Client: The target is ribonuclease VapC from Actinomycetota: MIVVDASAIANMLVYADGRGRKARAIMGRDTEWAAPEHWKAEVFSVLRGLVLGGKLTHDHGAGALSRIPRLGVDHVSLDPLLPRMWQLRSAVSGYHAAYVALAEARDLTLVTADARLARAAARYCRIELAS

The starting design is an 82-residue minibinder: MYVEFEVKNLSKKTIKEIAKALDEFGEKNNILVLVYPPDGMIGFGASPESVSGDYDSVEIFVPESYVEEVKKIVEEAIKKYN

Here is the predicted structure of the unmutated complex.
Amino acid sequence: MIVVDASAIANMLVYADGRGRKARAIMGRDTEWAAPEHWKAEVFSVLRGLVLGGKLTHDHGAGALSRIPRLGVDHVSLDPLLPRMWQLRSAVSGYHAAYVALAEARDLTLVTADARLARAAARYCRIELAS
Amino acid sequence: MYVEFEVKNLSKKTIKEIAKALDEFGEKNNILVLVYPPDGMIGFGASPESVSGDYDSVEIFVPESYVEEVKKIVEEAIKKYN
């Protein structure tokens, strides 16, 4: 089982180049995927940002979004994670704290395509960089 | 477990039909099946007509348990359209 963040999921879904191939190789090797309960909204936000930023067409964004229900990600309640997320508030930003707290609590590797998150989180949990 | 494999020597029409057929297959079986062009392109998503560029191959990402069915669909599309 691995914890997968929104950047890794988005790269797996949308990129045909090395960014996408690396995310698919890592995630395809261990198919028991876990994430905090708000993960779909975060993937949506990443896809929206790519479309509005001109990196992804509207049709490609809609196509990637339509595949989210097929991923079978095991979602985890934020409630037990909140105390640890608060402790991490200065080291890990925003929604990323939930992914780090989950990976730490379950002794799982966090898979991310975000190198800044990977560096910030490395002292708290095992990291696999998917970019 | 997923596998990713390349299919080569395809016409643009055959690529479009493969992407359409595999999207329908993934929807029908409620599984993730992804189809990509080879070079620096954004993936096909659900709308292969929105992909620009000139290519003659695709990469397919599919659960290992569905590989043989997916290969059969690809072979049938090649016979019919390529």
């Amino acid at each position: 089982m691995i914890v997968v963040d929104a950047s890794a999921i988005a790269n797996m879904l949308v990129y045909a180049d090395g960014r996408g191939r690396k995310a698919r190789a890592i995630m395809g090797r261990d198919t028991e995927w876990a994430a905090p309960e708000h993960w779909k909204a975060e993937v949506f936000s990443v896809l929206r940002g790519l479309v509005l930023g001109g990196k992804l067409t509207h049709d490609h964004g809609a196509g990637a979004l339509s595949r989210i229900p097929r991923l079978g990600v095991d979602h985890v309640s934020l409630d037990p994670l909140l105390p640890r997320m608060w402790q991490l508030r200065s080291a890990v930003s925003g929604y990323h704290a939930a992914y780090v707290a989950l990976a730490e609590a379950r002794d799982l590797t966090l898979v991310t395509a975000d190198a800044r998150l990977a560096r910030a989180a490395a002292r708290y949990c095992r990291i696999e960089l998917a970019s | 477990m997923y596998v990713e494999f390349e299919v080569k020597n395809l016409s643009k029409k055959t690529i479009k039909e493969i992407a359409k057929a595999l999207d329908e297959f993934g929807e029908k079986n409620n599984i993730l099946v992804l189809v990509y062009p080879p070079d620096g392109m954004i993936g096909f998503g659900a709308s292969p007509e929105s992909v620009s560029g000139d290519y003659d191959s695709v990469e397919i990402f599919v659960p290992e348990s569905y590989v043989e069915e997916v290969k059969k669909i690809v072979e049938e599309a090649i016979k019919k359209y390529n």

Where do they meet?

Consultant: Mostly along the target's helices and loops. Binder L32 and L34 cover a hydrophobic patch of target M12, L13 and L71, flanked by R24 and R67. A long binder loop follows target V14 to A16 and reaches H60. All structures here are modeled, and the effects on binding are estimates that no experiment has tested.

Client: What does the binder mutation L34F do?

Consultant: L34, on the second strand, rests against target L13 and R67. Predicted affinity falls sharply. The candidate has no reliable pose, but the ring may be too bulky for this patch.

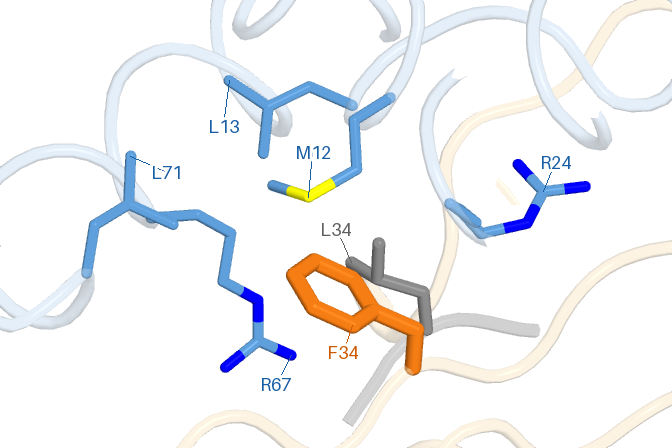
L34F beside target M12, L13 and R67, with the old side chain gray, the new one orange and target residues blue. Dashes in these pictures mark polar contacts in a single prediction; some don't hold up in repeat predictions, and the text doesn't count them.

Client: And E4K, on the first strand?

Consultant: E4 forms a salt bridge with target R24. The score is about level. K4 finds no lasting partner, so that bridge seems dispensable.

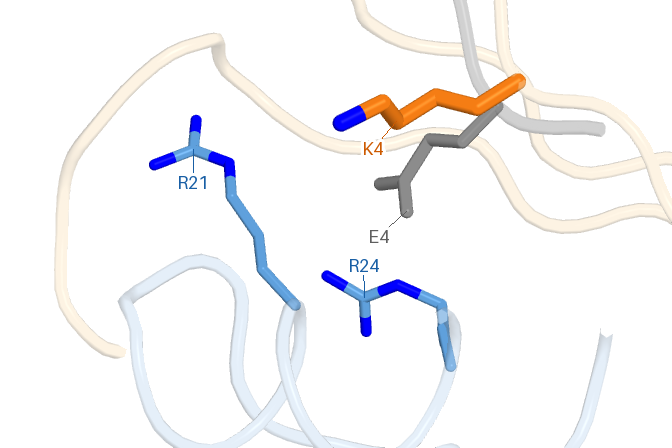
E4K with target R21 and R24.

Client: What about F61D?

Consultant: F61, on the third strand, lies against target R24. This candidate is far inferior by the score and cannot be placed with confidence. Aspartate could pair with arginine, but that apparently cannot replace a ring's broad surface.

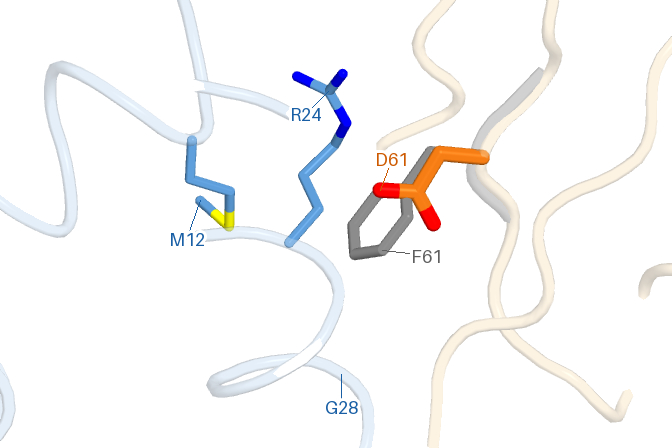
F61D laid onto the earlier pose, with target M12, R24 and G28.

Client: How does M1Y/I31V fare?

Consultant: M1 grazes target G28, R29 and T31, and I31 grazes target R70. Predicted affinity hardly moves. Both replacements remain peripheral, which may explain it, although binder L32 and S50 pick up contacts.

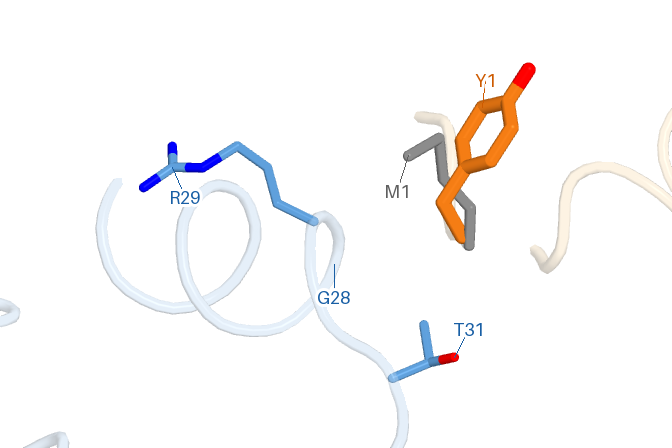
M1Y with target G28, R29 and T31.

Client: And S50G, in the long loop?

Consultant: S50 leans on target H60. Predicted affinity rises, making this the best design so far. G50 has no steady contact, but binder G40 gains a backbone hydrogen bond with target A16, and binder M41 meets target V14. Glycine's flexibility may let the loop resettle.

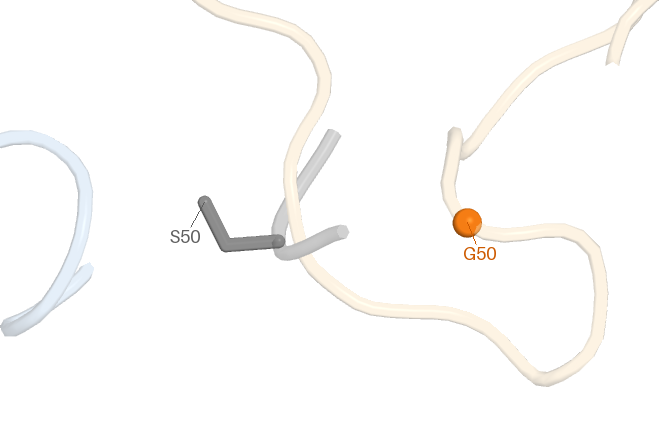
S50G, with the old binder laid onto the new pose and no target residue close enough to draw.

Client: With G50 kept, what does G26A/G43I do?

Consultant: G26, in the first helix, only brushes target R70, as loop residue G43 does target H60. The candidate is superior by the score, and both mutations carry forward. Neither new side chain engages much, but binder M41 and F44 now meet target H60. Alanine may steady the helix, or isoleucine reshape the loop; their shares cannot be separated.

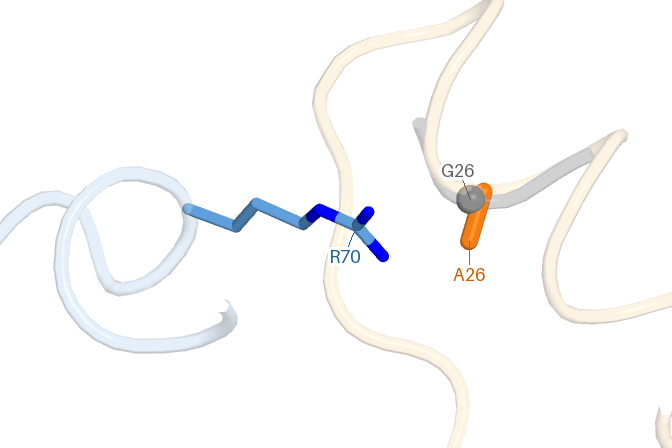
G26A with target R70.

Client: What about A26G/M41K?

Consultant: A26 skims target R70, while M41 nestles among target V14, Y15, L56 and H60. Predicted affinity falls. Neither replacement holds a contact. Lysine probably suits that largely hydrophobic cluster poorly, though losing the alanine may also matter.

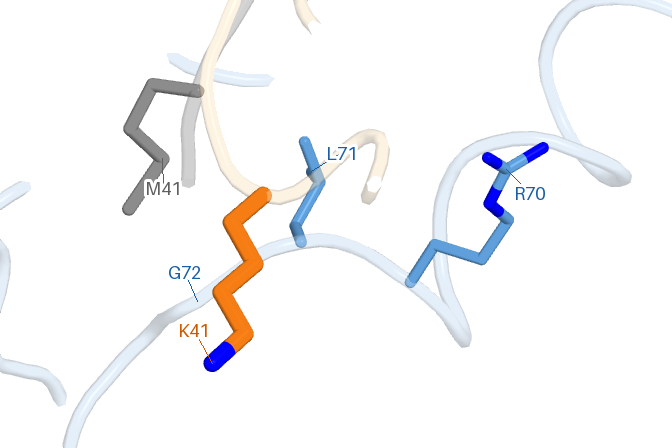
M41K, with the old binder laid onto the new pose, and target R70, L71 and G72.

Client: And D23N/G40A?

Consultant: Helix residue D23 forms salt bridges with target R67 and R70, and G40 bonds to the backbone of target A16. By the score, this pair is inferior. Neutral N23 loses both bridges, and A40 bonds to the backbone of target D17 instead. Either the lost charge or a shifted loop could be responsible.

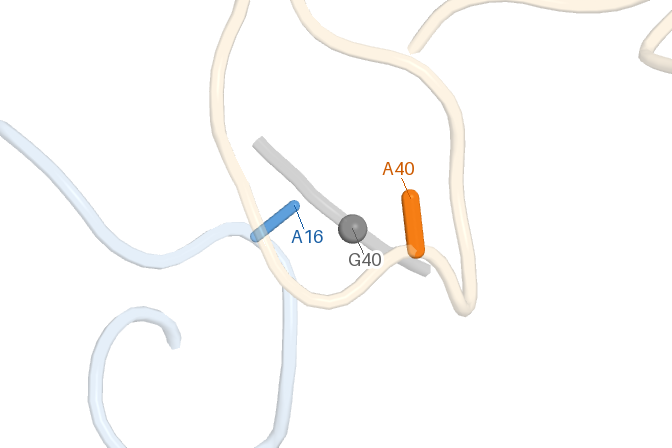
G40A with target A16.

Client: How does L32F/E49L compare?

Consultant: Both sit in loops. L32 touches target M12, L13, R67 and L71; E49 touches target H60 and the like-charged D59. Predicted affinity falls. F32 keeps the same partners, and L49 removes the repulsion while adding target T57, so the contacts do not explain the loss.

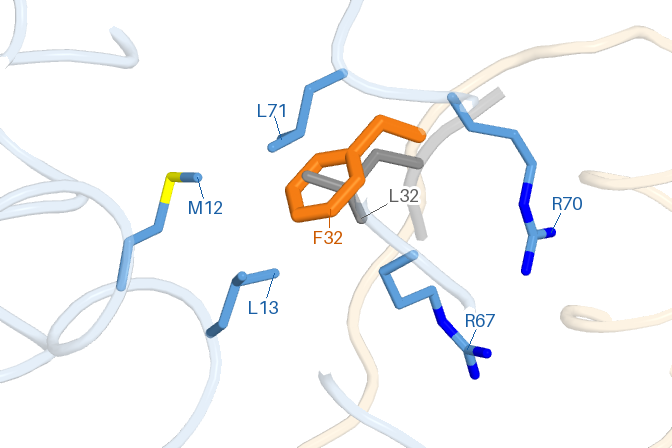
L32F with target M12, L13, R67, R70 and L71.

Client: What happens with F44Q/F61W?

Consultant: Loop residue F44 lies over target H60, G63, A64 and R67, and F61 against target R24 and G28. Predicted affinity rises, and this becomes the best design so far. Q44 hydrogen-bonds to target R67, while W61 extends to target M12 and W33. The polar bond or the larger ring could account for the gain.

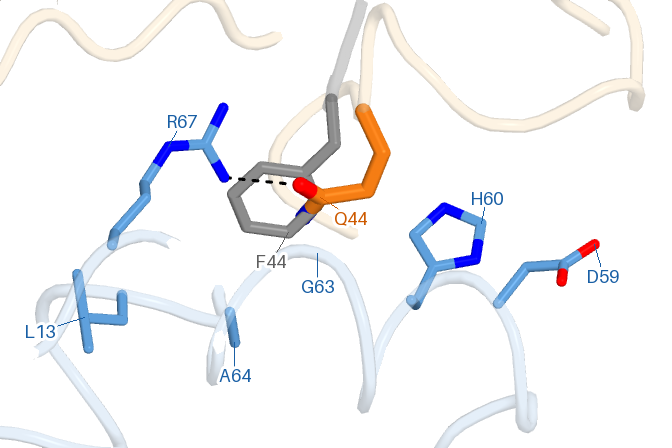
F44Q with target H60, G63, A64 and R67.

Client: From there, what does P37I do?

Consultant: P37, early in the long loop, sits against target A16. The result is far inferior by the score. I37 scarcely reaches that alanine, and binder L34 loses target R67. Proline's rigid ring probably holds the loop in a useful shape.

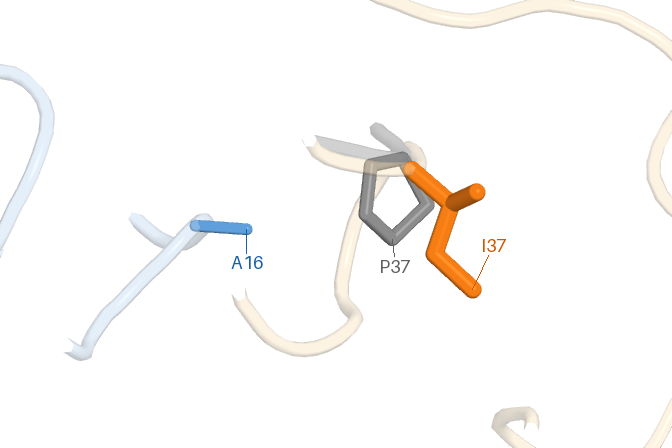
P37I with target A16.

Client: And L34A/D39W?

Consultant: L34 now contacts target M12 and R67, and loop residue D39 sits near the like-charged target D17. Predicted affinity falls steeply. A34 loses hold of the target, and W39 merely grazes target A16. Lost leucine packing plausibly outweighs any relief of repulsion, though neither mutation is tested alone.

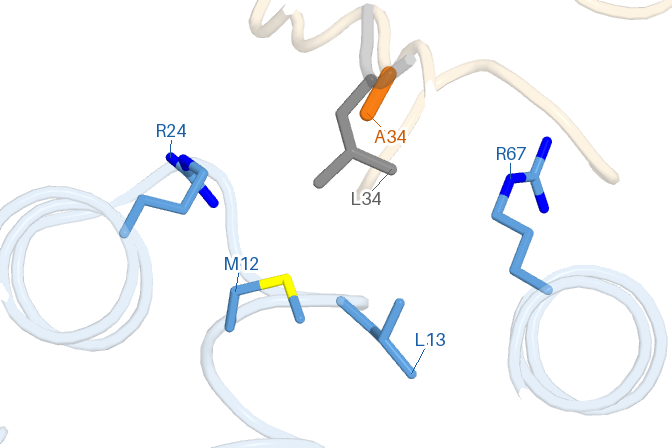
L34A with target M12, L13, R24 and R67.

Client: What about Y2W/I31V?

Consultant: Y2, on the first strand, shares a backbone hydrogen bond with target G28 and also touches target T31 and W33. The backbone of I31 bonds to target R70. The score marks this candidate as far inferior. W2 keeps the tyrosine's contacts, while V31 loses its bond. Since I31V is tolerated alongside M1Y, tryptophan's fit is suspect, but the contacts leave the cause unresolved.

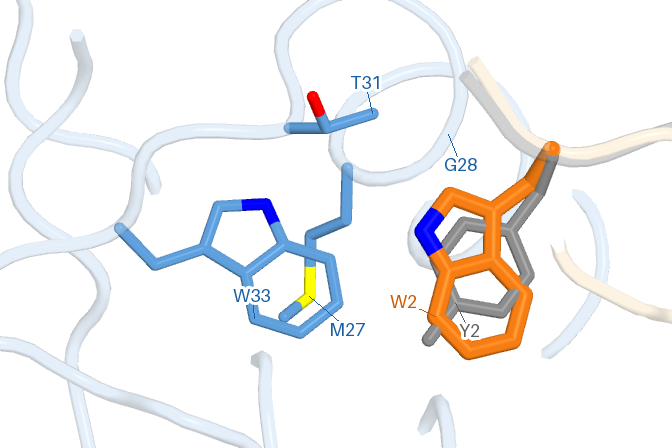
Y2W with target M27, G28, T31 and W33.

Client: What if Q44F restores the phenylalanine?

Consultant: Q44 touches target H60 and G63 and hydrogen-bonds to target R67. Predicted affinity is essentially unchanged, so Q44 stays. F44 trades the bond for packing against target A64 and R67. This points to F61W as the source of the earlier pair's gain.

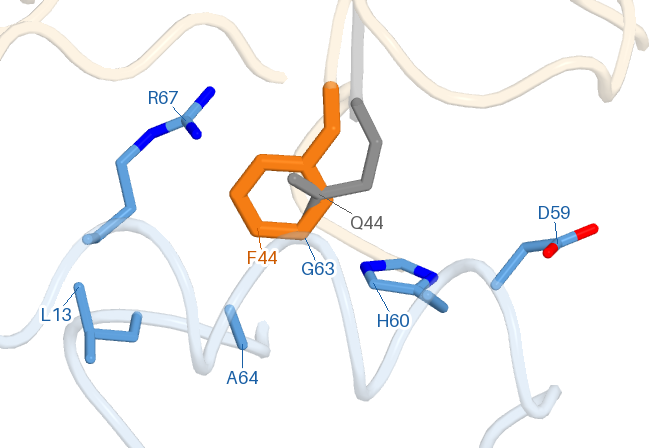
Q44F with target H60, G63, A64 and R67.

Client: And G40E?

Consultant: G40 makes its backbone hydrogen bond with target A16. There is a large fall in predicted affinity. E40 loses the bond, and binder P37 also parts from that alanine. The loop may need glycine's backbone freedom, and nearby target D17 could repel glutamate.

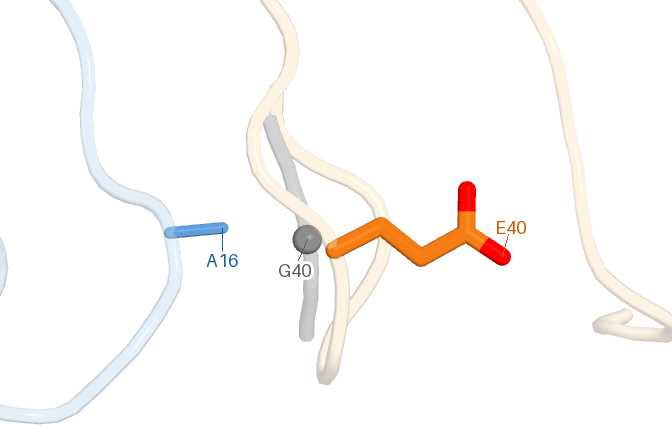
G40E with target A16.

Client: How does P38S fare?

Consultant: P38, in the same loop, lightly touches target A16 and R21. It is inferior by the score once mutated, even though S38 gains a backbone hydrogen bond to target R21. Proline's stiffness may be worth more than that bond.

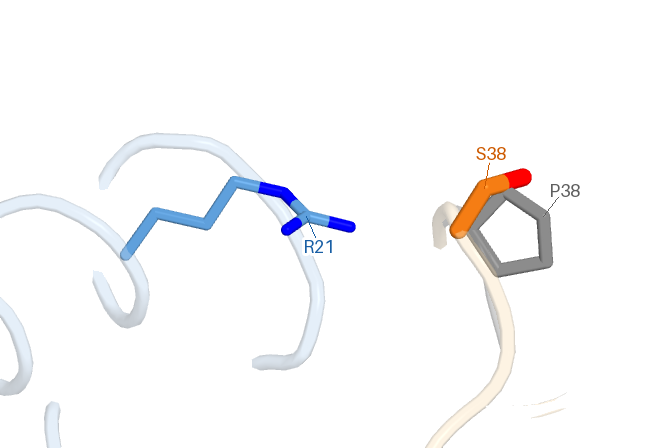
P38S with target R21.

Client: Which design ranks highest overall?

Consultant: The one carrying G26A/G43I/F44Q/S50G/F61W, which is far superior to the start by the score and has a confidently predicted interface: MYVEFEVKNLSKKTIKEIAKALDEFAEKNNILVLVYPPDGMIIQGASPEGVSGDYDSVEIWVPESYVEEVKKIVEEAIKKYN

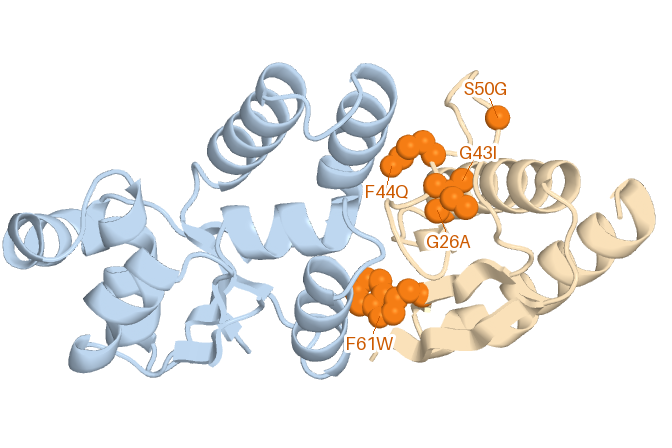
The whole final complex, with the target pale blue, the binder pale orange and side chains that differ from the start as orange spheres.

Client: So what does this target want from a binder?

Consultant: The predictions favor well-fitted hydrophobic side chains: leucines at binder positions 32 and 34 over target M12, tryptophan at 61 reaching target M12, R24 and W33, and methionine at 41 against target V14, Y15 and L56. They also favor keeping binder Y2 by target G28 and binder D23 opposite target R67. The evidence for binder positions 2, 23, 32 and 41 comes only from paired mutations.

Loop shape appears to matter as well. Binder P37, P38, G40 and G50 are preferred, in a loop that bonds to the backbone of target V14 and A16. Position 44 accepts glutamine or phenylalanine, and position 4 glutamate or lysine. The predictions argue against phenylalanine at 34, an acid at 40 or 61, and giving up either of those prolines, even for an extra hydrogen bond.